Interviewer: What is the target?

Designer: A Lysobacter protein containing a HicB-like antitoxin domain. The site combines strands, loops and a short stretch of helix, with acidic residues alongside prolines and other nonpolar side chains.

Interviewer: The target sequence is MQYFAFVERDANRRYSITLPDFPGCVTEATSLSGITDAAQQAVSVHLARCVTPLGKPLRAEMLPPSFDTREGYWMLVDMAPVIETYPPGVGW

The starting antibody Fv is VH: QVQLVQSGAEVKKPGASVKVSCKASGFTFTSRKIHWVRQAPGQRLEWMGWISRGDGDTIYDAKFQGRVTITRDTSASTAYMELSSLRSEDTAVYYCARFNIAIDGLDVWGQGTLVTVSS VL: DIVMTQSPDSLAVSLGERATINCKSSQSLSSNYPYGDYLAWYQQKPGQPPKLLIYWTYIRASGVPDRFSGSGSGTDFTLTISSLQAEDVAVYYCKQSYNGHTFGGGTKVEIK

Computed backbone of the complex, before any changes:
């Protein structure tokens, strides 16, 4: 299940990663190859702090227009590893 | 520790210019946008403008267009705001603040710089 | 330009009582983003810079106590302090970021 991540690179080869499906979820990576793992870990931490049910992934037209593609880019991150370990509140 | 530290208070005469500095520490300066906000005594907060961290473009509020210049020195992790043609109504505390796009908000603020314009 | 109007200008509330602050925008602050509108709340204590309290209309910033809550949509927004504490004496500002950036006029909250 894939989620949008907005990636912004700074001058020190660091990557700022924002996940709009998880409001306030921001992390960093020190390499391109590290972006997916950093995003998955940040979402895992975010979900552990939230009791809100996990919704459907945002479609492109639902992304906040405030993200400036002159300063970064959108990519898709697979969250299956995080979601499969997240306890979804199995039926009671 | 994440912080923004601003230059000290200034006293200016009408018609002069002022340049306020805002030094960042505890985060990567180029990964964040810096906004400038002022507050005249007893008045509301006024947003002045910001500088893009990418290509360095600036956006200014129409009230300040033509008098404000926002710049940066990435090697010093410092943003600057210069206001020219000062008037007494420009007497205010000037704040820099870090914009966090994830929360669409100004999450770290400088301590403020009092600029007094008097004859 | 989007105009932000706060009411009341000042508010006196007894300790432990509810404080309610309203903010109206001249235009809708909504987009297709489902987790909130482009409205934030800031707290400013005397002699201090503002501090972010609420973003995306509803969401408390890190370290903000549960007694603070935001609500509303479109053009009408509310900040609520469910049980006022002494440390909550401050001026409260709403801010839009839908188009440009605009603060409201502020609401001063005092202990009755």

How should I read the results?

Designer: Every structure and change in binding is predicted, not measured. Numbering runs sequentially along each chain, and each variant is made from, and compared with, the best design so far.

Interviewer: Is the heavy N100T plus I103Q variant a stronger binder?

Designer: No, it is predicted to be far weaker. In CDR-H3, N100 only grazes target V26 and I103 grazes target G24, yet the variant has no reliable pose. Such light contacts don't explain the loss; perhaps the loop's shape changes.

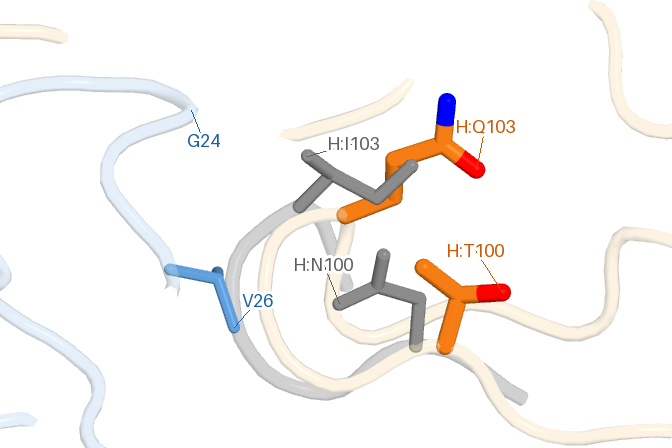
Heavy N100T and I103Q near target G24 and V26, with old side chains gray, new ones orange and target residues blue. Throughout, dashed lines are the polar contacts of just the one model drawn; the discussion ignores those that don't recur across predictions.

Interviewer: Is light Y35F with Y55L worth pursuing?

Designer: No, predicted binding is much worse. Y35 in CDR-L1 rests against target D21 and P23, and framework Y55 against target G24. Removing one hydroxyl and one aromatic ring leaves no dependable pose, and either mutation could be responsible.

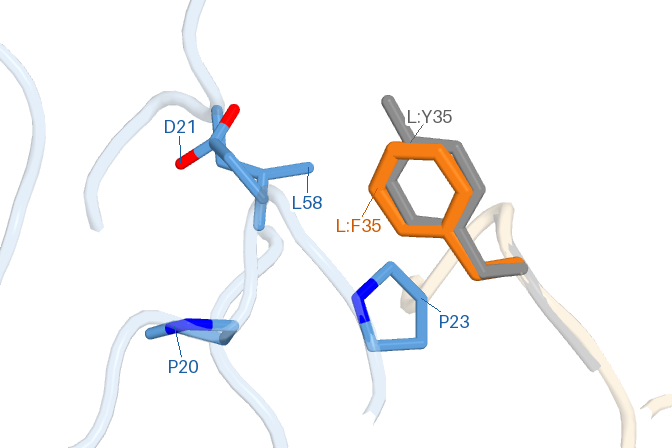
Light Y35F beside target P20, D21, P23 and L58.

Interviewer: Does light Y35V alone make the association less stable?

Designer: Yes, far less stable in the model, with no convincing placement. Aromatic rings pack well against proline, and a short, branched valine probably cannot cover target D21 and P23 as tyrosine does.

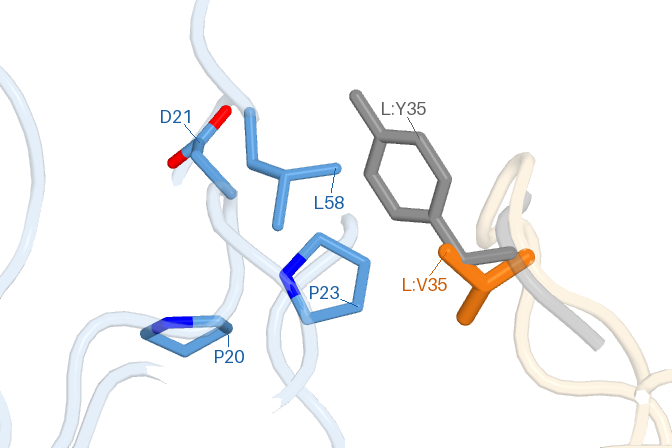
Light Y35V beside target P20, D21, P23 and L58.

Interviewer: Is heavy K33R with I101V an upgrade or a downgrade?

Designer: A predicted downgrade. In CDR-H1, K33 forms a salt bridge with target E71, and arginine adds target D68. In CDR-H3, valine keeps I101's contact with target F67 and adds S66. However, heavy R53 loses its bridge to target E8, which may outweigh those gains.

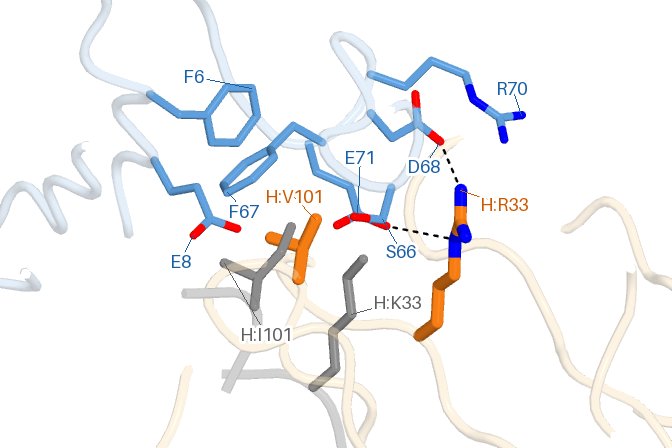
Heavy I101V and K33R near target S66, F67, D68 and E71.

Interviewer: Is light Y33K worse than the best design so far?

Designer: Yes, it is predicted to be far worse, and its pose is uncertain. This CDR-L1 tyrosine hydrogen-bonds to the backbone of target P20 and nestles against P20, L58 and P64. A flexible, charged lysine is probably a poor match for that nonpolar patch.

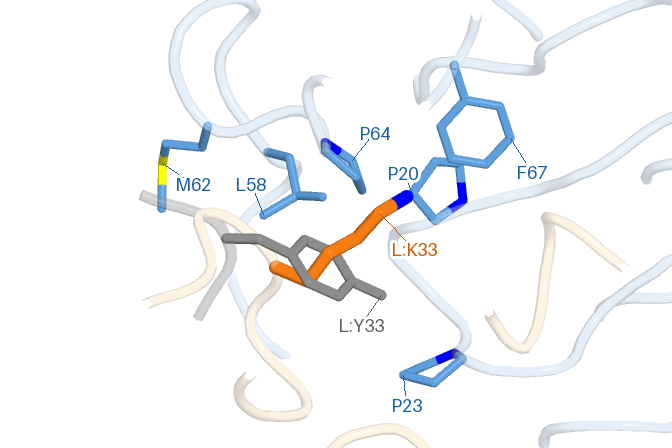
Light Y33K, laid onto the earlier design's pose, near target P20, L58 and P64.

Interviewer: Does heavy R32K with D57T lose or gain affinity?

Designer: It loses predicted affinity. R32 in CDR-H1 pairs with target E28, whereas lysine only brushes target S16. Position 57 in CDR-H2 has no lasting contact either way, and heavy R53 gains a bridge to target E71. The charge pairs rearrange, but the cause of the loss is unclear.

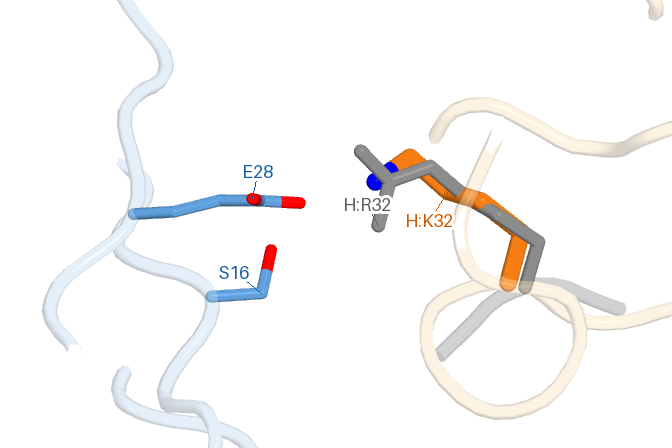
Heavy R32K near target S16 and E28.

Interviewer: Is light Y35I with Y55T a stronger binder?

Designer: No, it is expected to be much weaker, with no trustworthy pose. The rings lying against target D21, P23 and G24 both give way to smaller, branched side chains. That fits the Y35V result, though Y55T may contribute.

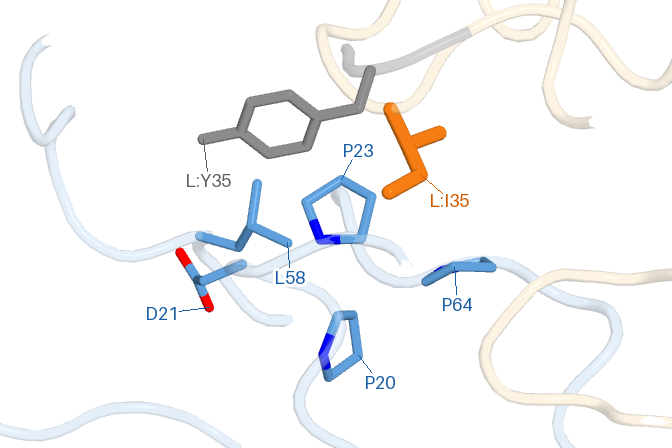
Light Y35I, laid onto the earlier design's pose, near target D21 and P23.

Interviewer: Is heavy F29S with G54S worth pursuing?

Designer: Yes, it is predicted to bind better, and both mutations carry forward. F29 in CDR-H1 has no steady contact, while serine just reaches target S16. In CDR-H2, G54 skims target E71, and serine hydrogen-bonds to it. A hydroxyl suits a carboxylate, so that bond may help, but neither mutation is tested alone.

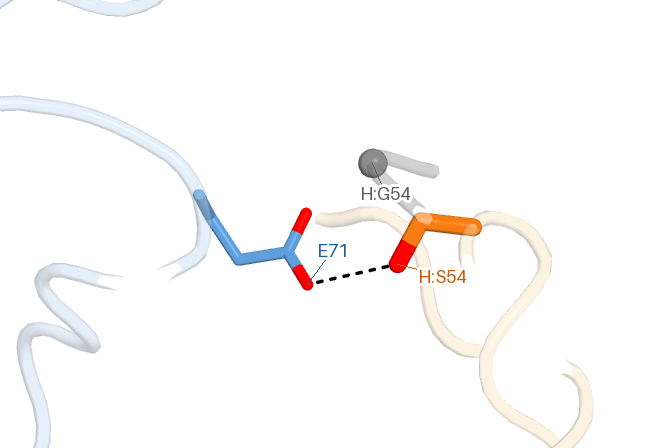
Heavy G54S beside target E71.

Interviewer: Does heavy S31R with S52L make the association less stable?

Designer: Yes, the prediction is far less stable, without a credible pose. S31 in CDR-H1 now lightly touches target E8, and S52 in CDR-H2 does the same with target E71. Nonpolar leucine may be unwelcome beside that acid, though the arginine could also be at fault.

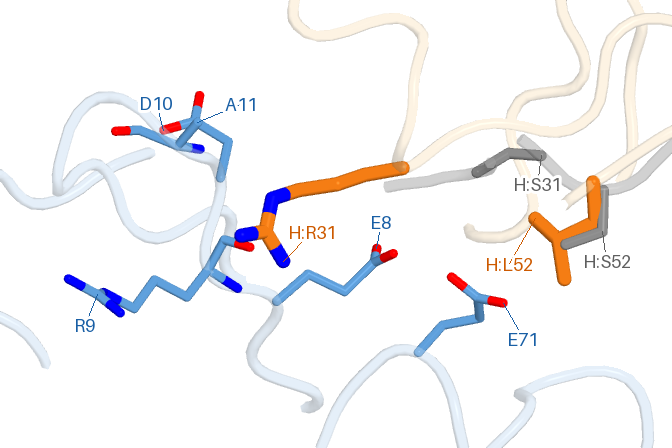
Heavy S31R and S52L, laid onto the earlier design's pose, near target E8, D10 and E71.

Interviewer: Is heavy S31W an upgrade or a downgrade?

Designer: Neither; the model shows a sideways move. Serine's faint contact with target E8 disappears, and tryptophan finds no steady partner. There seems to be room for bulk but nothing to gain, so serine stays.

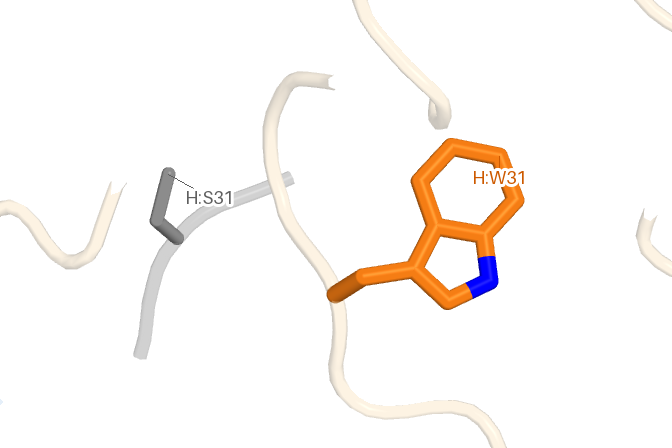
Heavy S31W, with the old binder laid onto the new pose and no target residue close enough to draw.

Interviewer: Is heavy I101V alone worse than the best design so far?

Designer: No, it is predicted to be equivalent, and isoleucine stays. I101 now sits against target F6 and F67, while the shorter valine keeps only F67, apparently enough. That casts suspicion on heavy K33R in the earlier pair, although the background differs.

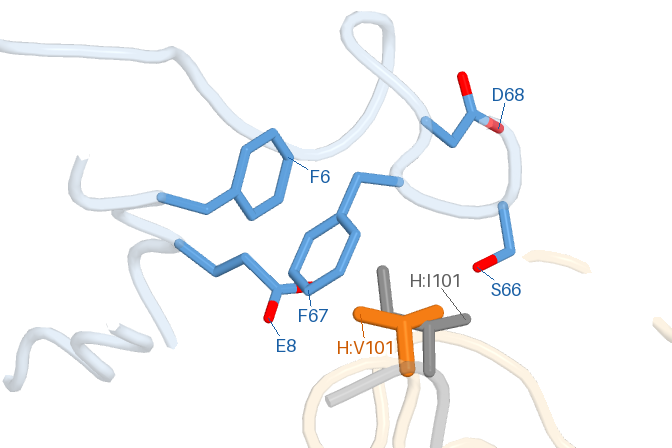
Heavy I101V near target F6 and F67.

Interviewer: Does light Y38S lose or gain affinity?

Designer: Neither, by the prediction, so it isn't adopted. This CDR-L1 tyrosine leans on target P65 and S66 and hydrogen-bonds to S66's backbone and side chain. Serine keeps none of that, so the contacts don't account for the unchanged outcome.

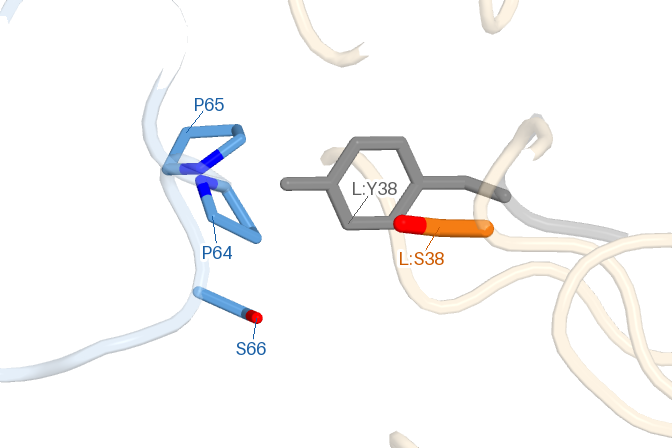
Light Y38S near target P64, P65 and S66.

Interviewer: Is light S31D with Y35L a stronger binder?

Designer: No, modelled binding is far weaker, and the pose is unresolved. In CDR-L1, S31 touches target P65, and Y35 now covers target D21, P23 and L58. Losing this tyrosine again accompanies a large drop, though adding a negative charge near an acidic target could also hurt.

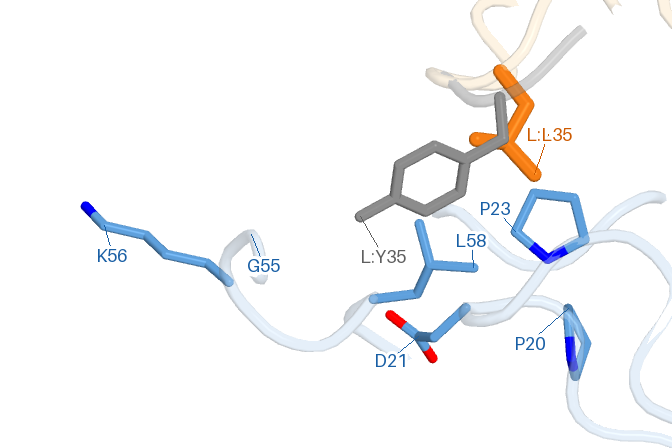
Light Y35L near target D21, P23 and L58.

Interviewer: Is heavy S52R with D104E worth pursuing?

Designer: Yes, predicted binding improves, and both are kept. Where serine only grazes target E71, arginine lies against it and bridges to both D68 and E71, despite the like charge of target R70 nearby. In CDR-H3, the longer glutamate turns a glancing contact with target S66 into a hydrogen bond. Heavy S29 also gains a backbone hydrogen bond to target D10. Either mutation, or both, could drive the gain.

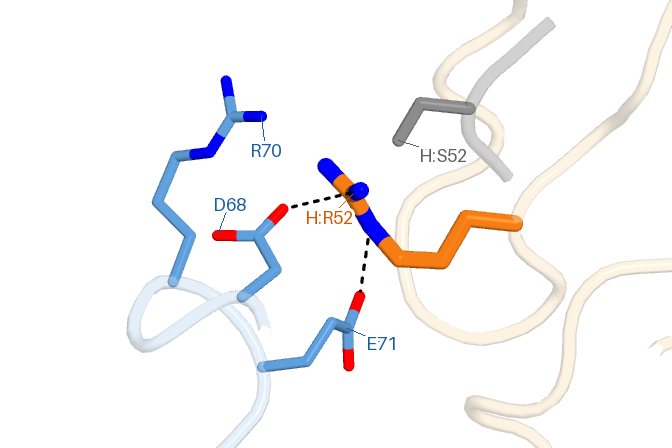
Heavy S52R near target D68, R70 and E71.

Interviewer: Does heavy T30G make the association less stable?

Designer: No, computed stability is about the same, and threonine stays. In CDR-H1, T30 rests on target D10 and A11. Glycine instead makes a backbone hydrogen bond to target S16, and heavy T28 meets target R14. The exchange seems to balance out.

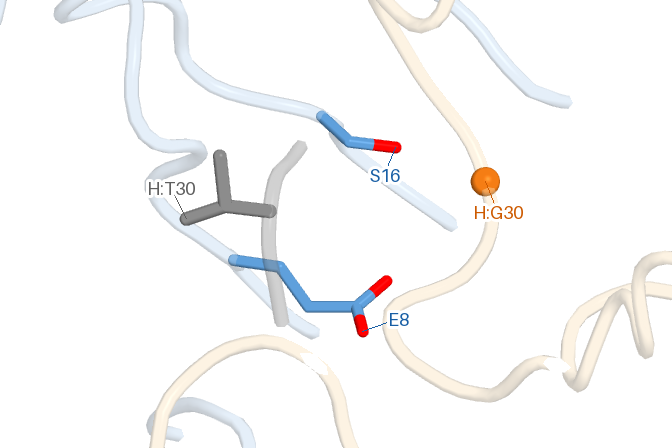
Heavy T30G near target E8 and S16, with the old binder laid onto the new pose.

Interviewer: Is heavy R32V an upgrade or a downgrade?

Designer: Neither in the prediction, so arginine remains. R32 now bridges to target E8, and valine has no stable contact. Heavy S29 loses its bond to target D10, while heavy K33 gains a bridge to target E71, perhaps compensating. So losing R32's bridge need not explain the earlier drop with R32K and D57T.

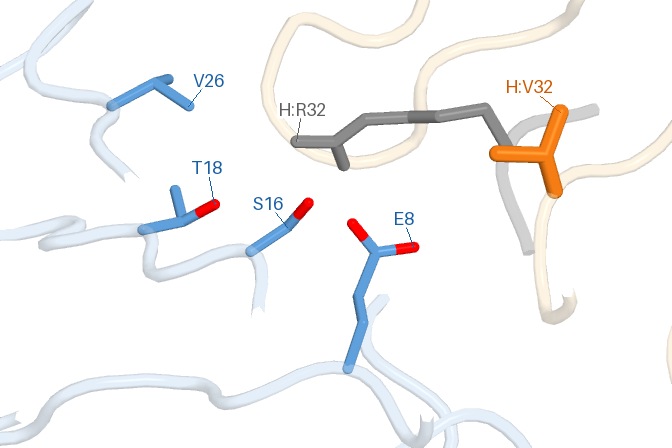
Heavy R32V near target E8, S16, T18 and V26.

Interviewer: Is light S31G worse than the best design so far?

Designer: No, it is predicted to be better, and it is kept. Glycine gives up serine's contact with target P65, but the heavy chain's contacts shift. Heavy K33 bridges to target D68, heavy D57 bridges to target R70, and heavy R52 settles against R70. Lost are heavy R52's bridge to target E71, heavy S29's bond to target D10 and heavy A102's packing against target V26. Glycine's flexibility may let the antibody seat itself differently.

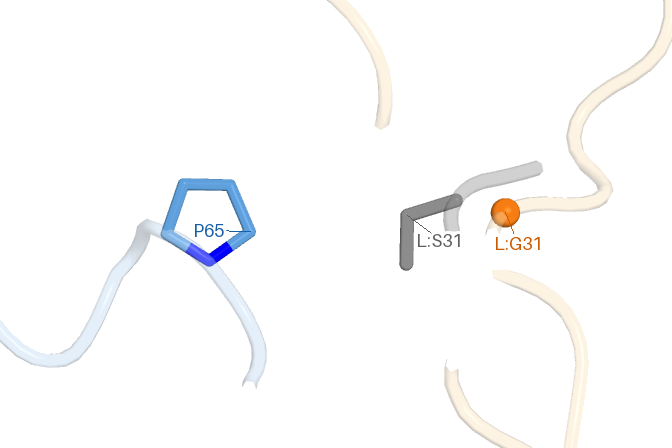
Light S31G beside target P65.

Interviewer: Which design is best overall?

Designer: The one carrying heavy F29S, S52R, G54S and D104E with light S31G. It is predicted to bind far better than the start, with a confidently modelled interface.

Its sequence is VH: QVQLVQSGAEVKKPGASVKVSCKASGFTSTSRKIHWVRQAPGQRLEWMGWIRRSDGDTIYDAKFQGRVTITRDTSASTAYMELSSLRSEDTAVYYCARFNIAIEGLDVWGQGTLVTVSS VL: DIVMTQSPDSLAVSLGERATINCKSSQSLSGNYPYGDYLAWYQQKPGQPPKLLIYWTYIRASGVPDRFSGSGSGTDFTLTISSLQAEDVAVYYCKQSYNGHTFGGGTKVEIK

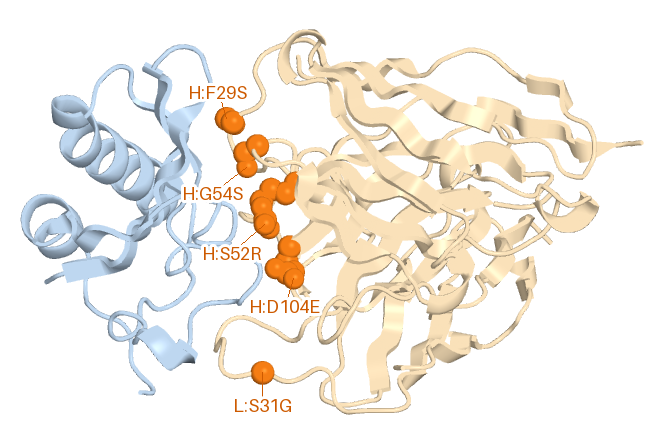
The whole final complex, with the target pale blue, the binder pale orange and side chains that differ from the start as orange spheres.

Interviewer: So what does this target want from a binder?

Designer: The predictions favor tyrosines at light 33 and 35, covering target P20, P23, L58 and P64 and hydrogen-bonding to the backbone of P20 and D21. Light P34 and W56 extend that nonpolar packing, and glycine is preferred to serine at light 31.

On the heavy chain, they favor complementary charges: K33 and R52 facing target D68 and E71, and D57 facing target R70. Heavy 101 suits a nonpolar side chain against target F67. Heavy S54 and E104 offer polar groups, though each helps only as part of a tested pair.

The predictions argue against replacing light Y33 or Y35, and against the pairs heavy N100T with I103Q and heavy S31R with S52L. Heavy 30, 31 and 32 and light 38 each tolerate a single substitution, so a visible contact is not always a necessary one.